# Substitutions in a minibinder against mycothiol acetyltransferase

The target is a bacterial mycothiol acetyltransferase. Its modelled binding site spans a largely hydrophobic face of β-strands and the neighbouring helices and loops. The binder has 66 residues, arranged as an N-terminal loop and two helices.

Target sequence: MMNIRIVRINDEAMKSLHTKEILRSLPEWFGNEKALCEYVKNVAKLPYWIALNQNESSVGFISVKIHYGNTGDIYVFGVLPEYHNQGIGKKLLASAAEYFRQNGCKYVIVKTLSEKARYEPYERTRKFYTRAGFEPLITLTEMWAEENPCLIMIKKFD

Starting binder sequence: GGPEPALSDAADRVAASHAVRFRRALYEYRAGRSGLTKRELQAELDRLMREWRADVKEQLERDARQ

A model of the two together, with the target as the first chain:
């Protein structure tokens, strides 16, 4: 298997740069320009990890939030398409999980696209979260545009 | 992360708070600690879902006015 190293970074400009580069490679998940720009802007102030290959190139990232009441939130993450299905998303999620545990989070949520949209790329995303121990909780049609029902998935720690 | 623009911190907080309430009701029932019948659980979850939808909608409307 490929040697992948997960590193937390703090440089705001580098967070935004990596996010932009990786999300641009994932138009099937991040095709809405306004949404992409908001993620790129907002990650600058958030906890952030990158996945580095053996050439020290960033091939993936995850960024998270912690809400009042110690609930974690997978804000946004992605992996370059050619690196999918190599366990990189799992490694990124493991780093976020350790961070949440260190900060006393009992629950972690993620917002994703509901199965009601019948959109295959997000079927793979939901399967990834299910395998990671998240379960579907509720779909909110009010959260995002009407054609993009928001599914909230949740995982309990300990 | 999804296909839509990022939410405000306030909207995210509202959604997260309700997620915990909804999950607690469900898991307390599964653990046998709630004392509810299945019908009563469903009624409680429906109530919590309505509150969740209303509070999220109200927060998004508030954000749009800023």
């Amino acid at each position: 298997m490929m040697n992948i190293r997960i590193v937390r970074i703090n440089d705001e400009a580098m967070k935004s740069l990596h996010t932009k580069e990786i999300l641009r490679s994932l138009p099937e998940w991040f095709g809405n320009e306004k949404a992409l720009c908001e993620y790129v802007k907002n990650v600058a102030k958030l906890p952030y990890w990158i996945a580095l290959n053996q050439n020290e190139s960033s091939v993936g990232f995850i960024s998270v939030k912690i809400h009042y009441g110690n609930t974690g939130d997978i804000y946004v993450f992605g992996v370059l398409p050619e690196y999918h299905n190599q366990g990189i998303g799992k490694k990124l999620l493991a780093s976020a999980a350790e961070y949440f545990r260190q900060n006393g989070c009992k629950y972690v949520i993620v917002k994703t696209l509901s199965e009601k949209a019948r959109y295959e790329p997000y079927e793979r995303t939901r399967k990834f979260y299910t395998r990671a121990g998240f379960e579907p909780l509720i779909t909110l049609t009010e959260m995002w545009a009407e054609e993009n029902p928001c599914l909230i998935m949740i995982k309990k720690f300990d | 992360g999804g296909p839509e623009p990022a939410l405000s911190d306030a909207a995210d907080r509202v959604a997260a708070s309700h997620a915990v309430r909804f999950r607690r009701a469900l898991y307390e029932y599964r653990a046998g600690r709630s004392g509810l019948t299945k019908r009563e659980l469903q009624a409680e979850l429906d109530r919590l879902m309505r509150e969740w939808r209303a509070d999220v909608k109200e927060q998004l409307e508030r954000d749009a006015r800023q």

All structures and effects described here are computed, with each verdict resting on a prediction model's score for the interface and not on an experiment. Each mutant is made from, and ranked against, the working design, meaning the best variant up to that point. Mutated positions always refer to the binder.

## The N-terminal loop

A to P at position 6 is predicted to be beneficial and is carried forward. Alanine rests against target Y39 and Y75, and proline keeps both contacts while adding E38. Its ring offers more surface and may also restrain the loop in a suitable shape.

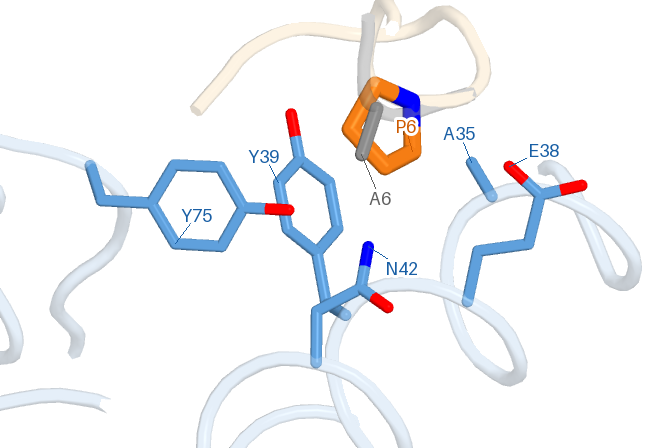
A to P at position 6, with the old side chain in gray, the new one in orange and target residues, including E38, Y39 and Y75, in blue. These views use one predicted model apiece and draw its polar contacts as dashes; a bond that most other predictions lack is treated as absent in the text.

With G to L at position 2, predicted affinity falls, so glycine stays. Leucine reaches target L113, Y119 and N148, and its backbone hydrogen-bonds to G31 instead of Y39. However, binder G1 loses its backbone bond to target Y75, and binder P3 leaves target W144 and N148. Accommodating the side chain apparently costs more than it returns.

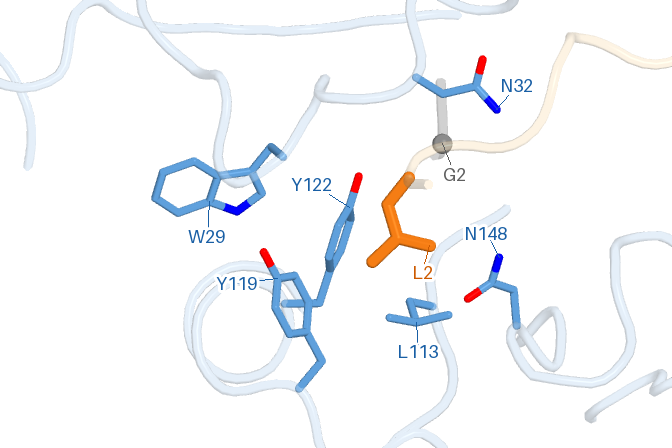
G to L at position 2 near target L113, Y119 and N148, with the old binder superposed on the new pose.

## The helical face

F to E at position 22 is predicted to be strongly deleterious and is not retained. Phenylalanine lies against target L137, whereas the mutant cannot be placed on the target with confidence. Its contacts are therefore unknown, but a carboxylate probably suits this nonpolar patch poorly.

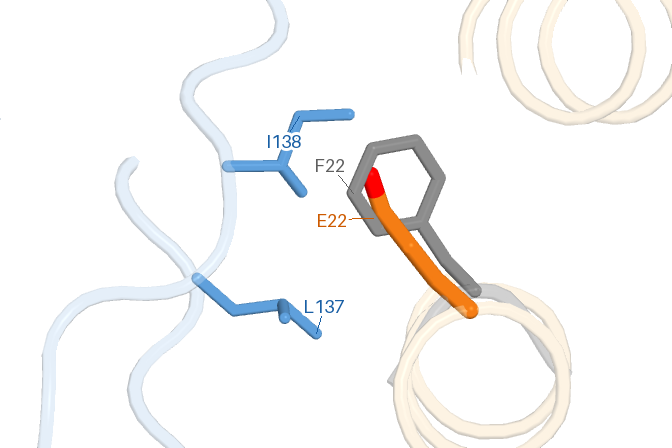
F to E at position 22 near target L137 and I138, with the mutant superposed on the earlier design's pose.

V to L at position 56 is predicted to stabilize the complex, and leucine enters the working design. In the second helix, valine only grazes target M143. Leucine, one carbon longer, settles against it and plausibly closes a hydrophobic gap.

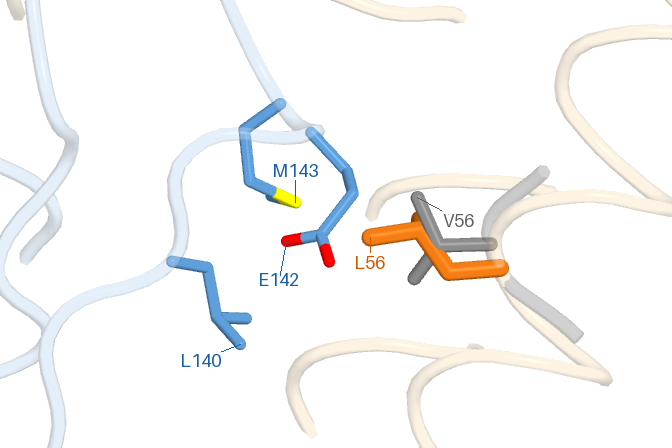
V to L at position 56, with target L140, E142 and M143.

The mutant with S to Y at position 17 is superior by the score and becomes the working design. Serine, in the first helix, has no consistent partner. Tyrosine meets target Y68, as does binder R13 in this mutant, suggesting a benefit from covering that aromatic loop residue.

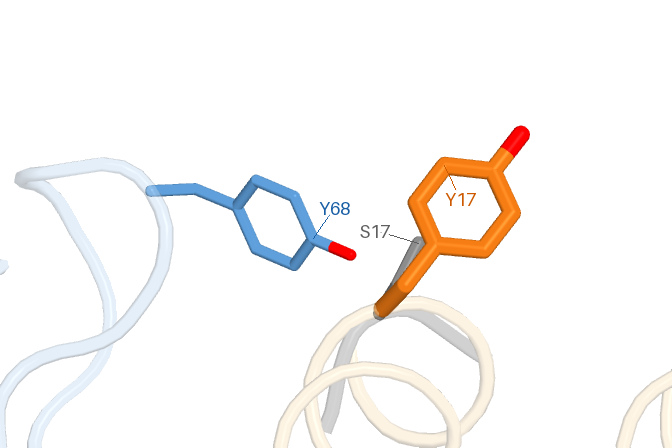
S to Y at position 17, beside target Y68.

## The loop and the helices over the strands

P to T at position 5 is predicted to be neutral, and proline remains. Proline touches target K34 and A35, while threonine lies against W144 and hydrogen-bonds through its backbone to Y39 and W144. The binder loop gains backbone bonds to target P27 and W29 but loses others, including those to Y75 and A145. The two arrangements appear to balance.

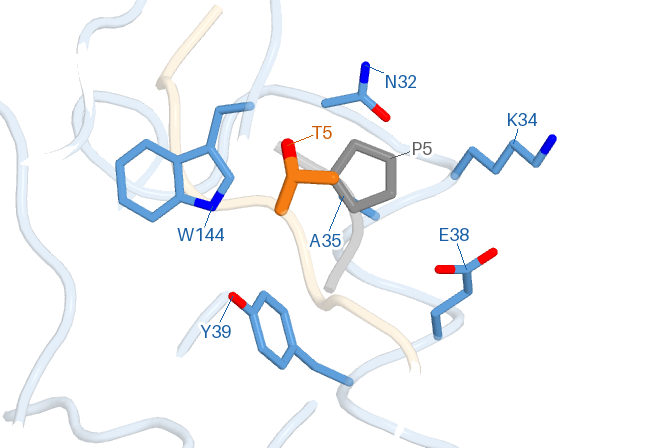
P to T at position 5, with target K34, A35, Y39 and W144.

A to V at position 15 leaves predicted affinity about level, so the working design is unchanged. In the first helix, alanine lightly brushes target I109, M143 and I152, and valine makes firmer contact with I152. Elsewhere, binder L7 gains target K111 and binder L56 loses target E142, with no evident net advantage.

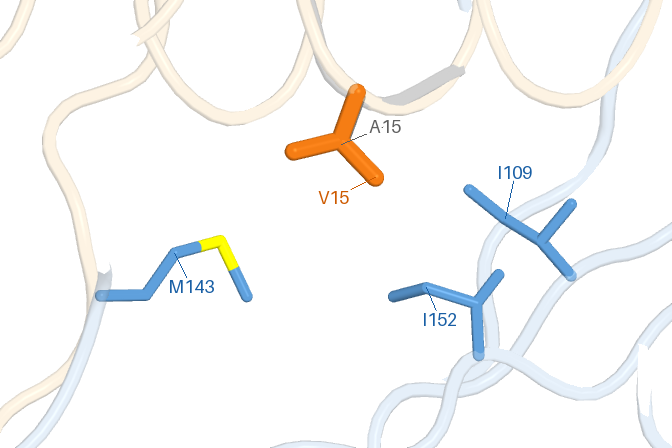
A to V at position 15, facing target I109, M143 and I152.

V to A at position 20 is predicted to destabilize the complex severely, and valine is kept. Valine spans T71 and Y107 on the target's strands, but alanine reaches only Y107. Binder Y27 also loses target E135. The two missing methyl groups probably help seat the first helix.

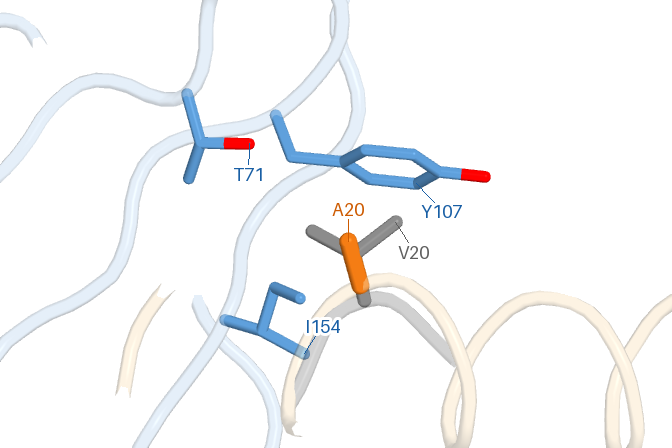
V to A at position 20, with target T71, Y107 and I154.

L to A at position 56 is predicted to be harmful and is set aside. Leucine contacts target E142 and M143 in the working design, whereas alanine makes no lasting contact. Both alanine and valine rank below leucine, consistent with a need for reach here.

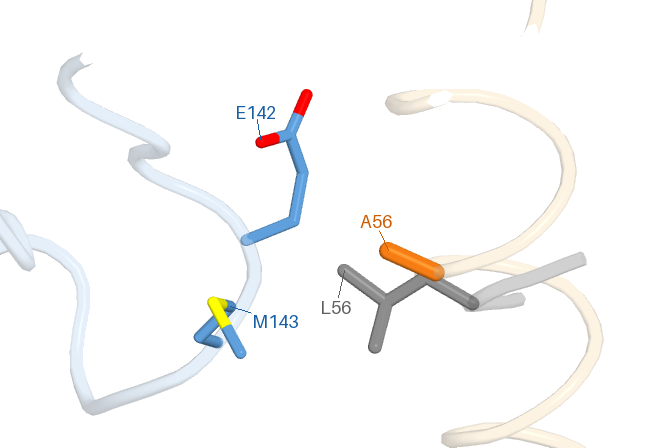
L to A at position 56, beside target E142 and M143.

For A to F at position 19, predicted affinity falls sharply, and alanine stays. From the first helix, alanine just reaches target I109, L137, I152 and I154. Phenylalanine presses against T71, I109, L137 and I154, but despite further gains along the helix, binder R13 loses target H67 and Y68, and binder E4 loses its bond to target A145. The ring may wedge the helix out of position, so added hydrophobic contact need not mean a better fit.

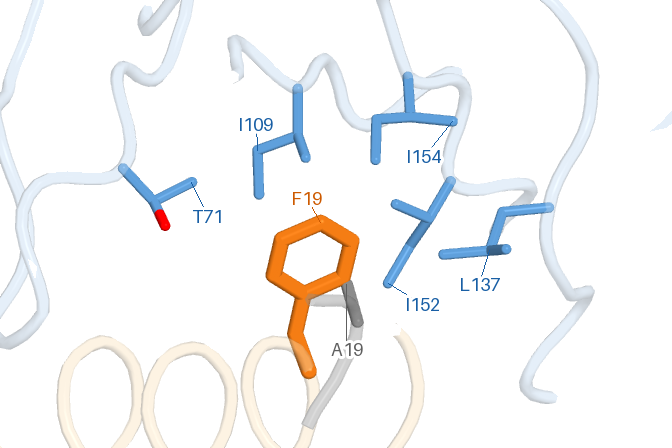
A to F at position 19, among target T71, I109, L137, I152 and I154.

## The loop around target Y39 and W144

P to M at position 6 is inferior by the score, leaving proline in place. Methionine keeps target E38 and Y39 but loses Y75. Although new contacts form nearby, the backbone bonds from binder G1 and G2 to target Y75 and Y39 disappear. Proline thus outranks both a smaller and a larger residue, which points to its backbone constraint more than its size.

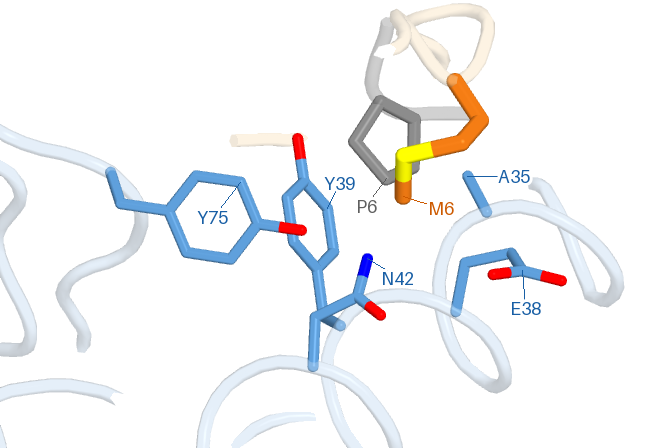
P to M at position 6, with target E38, Y39 and Y75.

P to F at position 3 is predicted to be harmless, though without benefit, and is not adopted. Both residues contact target Y122 and N148, and phenylalanine trades W144 for L113 and Y119. The binder's first two glycines switch hydrogen-bond partners, so the loop seems able to absorb the larger ring.

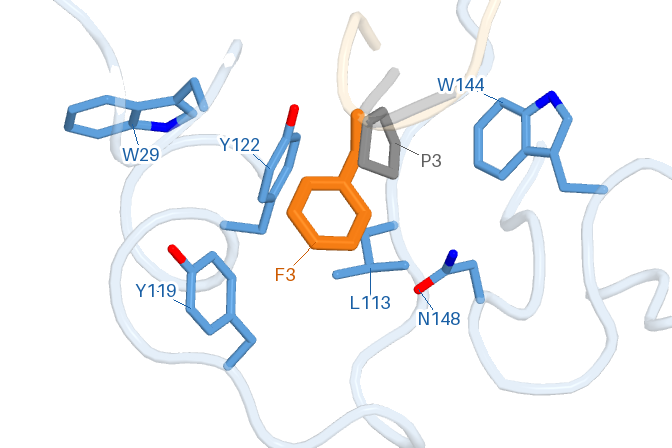
P to F at position 3, among target L113, Y119, Y122, W144 and N148.

E to D at position 4 scores about the same, and glutamate is retained. Aspartate preserves the contact with target W144 and the hydrogen bonds to N148 and the A145 backbone. It no longer sits close to the like charge of target E147, but any relief may be offset by contacts lost at binder Y27 and L56.

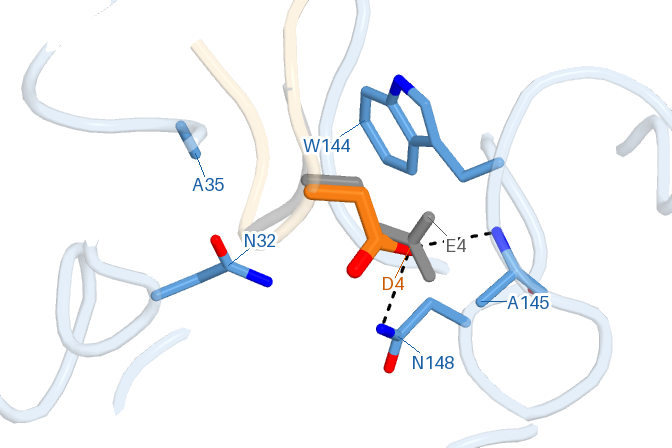
E to D at position 4, with target W144, A145 and N148.

## The surface around target K111 and L137

One mutant combines A to V at position 15, R to A at position 23 and M to A at position 49. Together they are predicted to be helpful, and all are carried forward. Binder V15 now meets target K111. Binder A23 keeps target L137 but gives up arginine's contacts with Y107, I154 and K156, while binder Y27 moves from target E135 to Y107. Binder A49 only skims target I138, where methionine made full contact.

Removing a positive charge near target K156 might help, but no single mutation can be credited. The valine is predicted to be neutral alone, and neither alanine is tested separately.

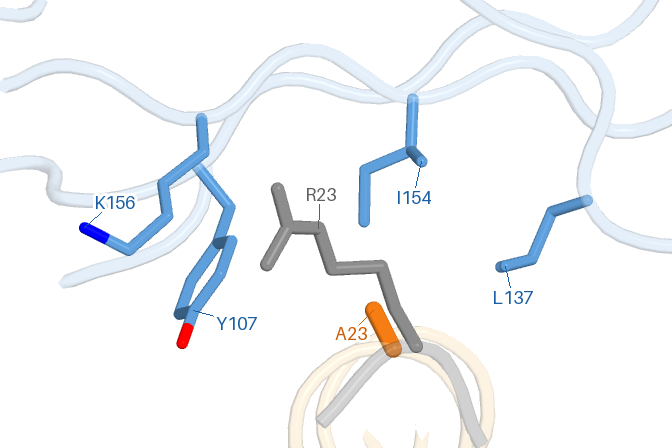
R to A at position 23, with target Y107, L137, I154 and K156.

L to I at position 7 is predicted to be neutral, so leucine stays. Both isomers bridge target K111 and M143 from the binder loop, suggesting that branching matters little here.

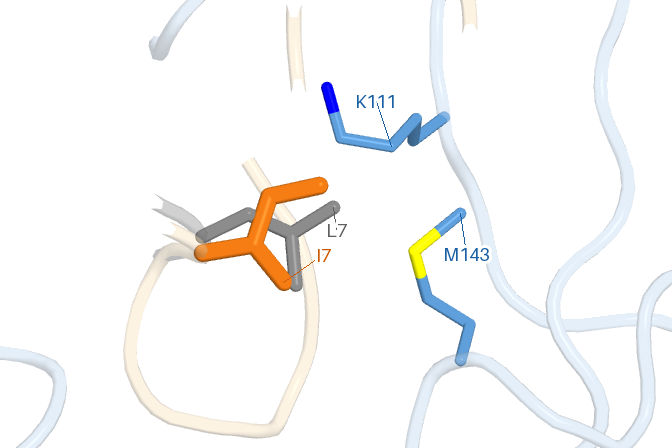
L to I at position 7, beside target K111 and M143.

With F to L at position 22, predicted affinity is essentially unchanged, and phenylalanine remains. Leucine covers the same target residues, L137 and I138, although binder A23 loses its contact with L137. Taken with the glutamate mutant, this suggests that the position needs hydrophobic bulk but not necessarily a ring.

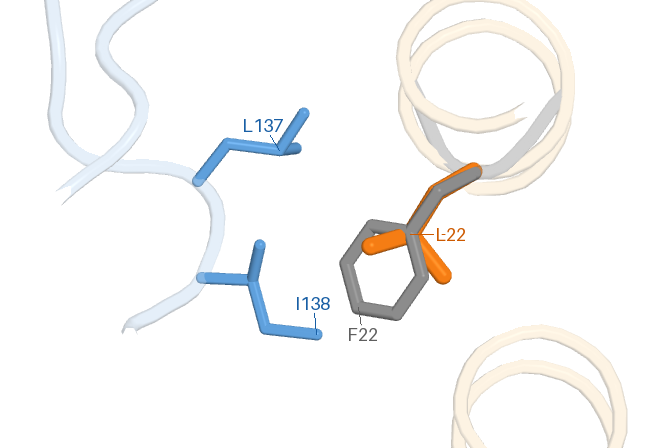
F to L at position 22, beside target L137 and I138.

## The whole interface

The highest-ranked design carries P6, V15, Y17, A23, A49 and L56. It is far superior to the start by the score, and its interface is predicted with confidence.

Final binder sequence: GGPEPPLSDAADRVVAYHAVRFARALYEYRAGRSGLTKRELQAELDRLAREWRADLKEQLERDARQ

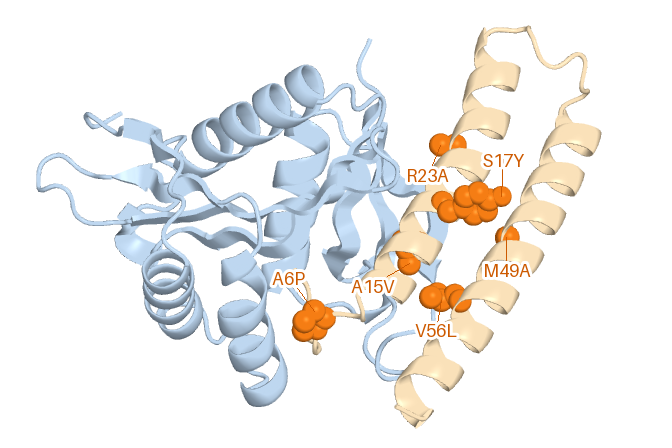
The final complex, with the target in pale blue, the binder in pale orange and side chains that differ from the start as orange spheres.

The predictions favor an N-terminal loop with glycine at position 2 and proline at position 6, set against target Y39 and Y75. Positions 3, 4, 5 and 7 tolerate the alternatives tested. On the helices, they favor tyrosine at 17 against target Y68, valine at 20 against T71 and Y107, phenylalanine or leucine at 22 against L137 and I138, and leucine at 56 near M143. Valine at 15 and alanines at 23 and 49 are supported only as a group.

Other modelled contacts persist but are untested by mutation. Binder W52 covers target L137, I138, L140 and I152, and salt bridges join binder D9 and D12 to target lysines, binder R30 to target E135, and binder R53 to target E142.

The predictions argue most strongly against a negative charge at 22, a bulky ring at 19 and truncation at 20. They also disfavor leucine at 2, replacing the proline at 6 and shortening the side chain at 56.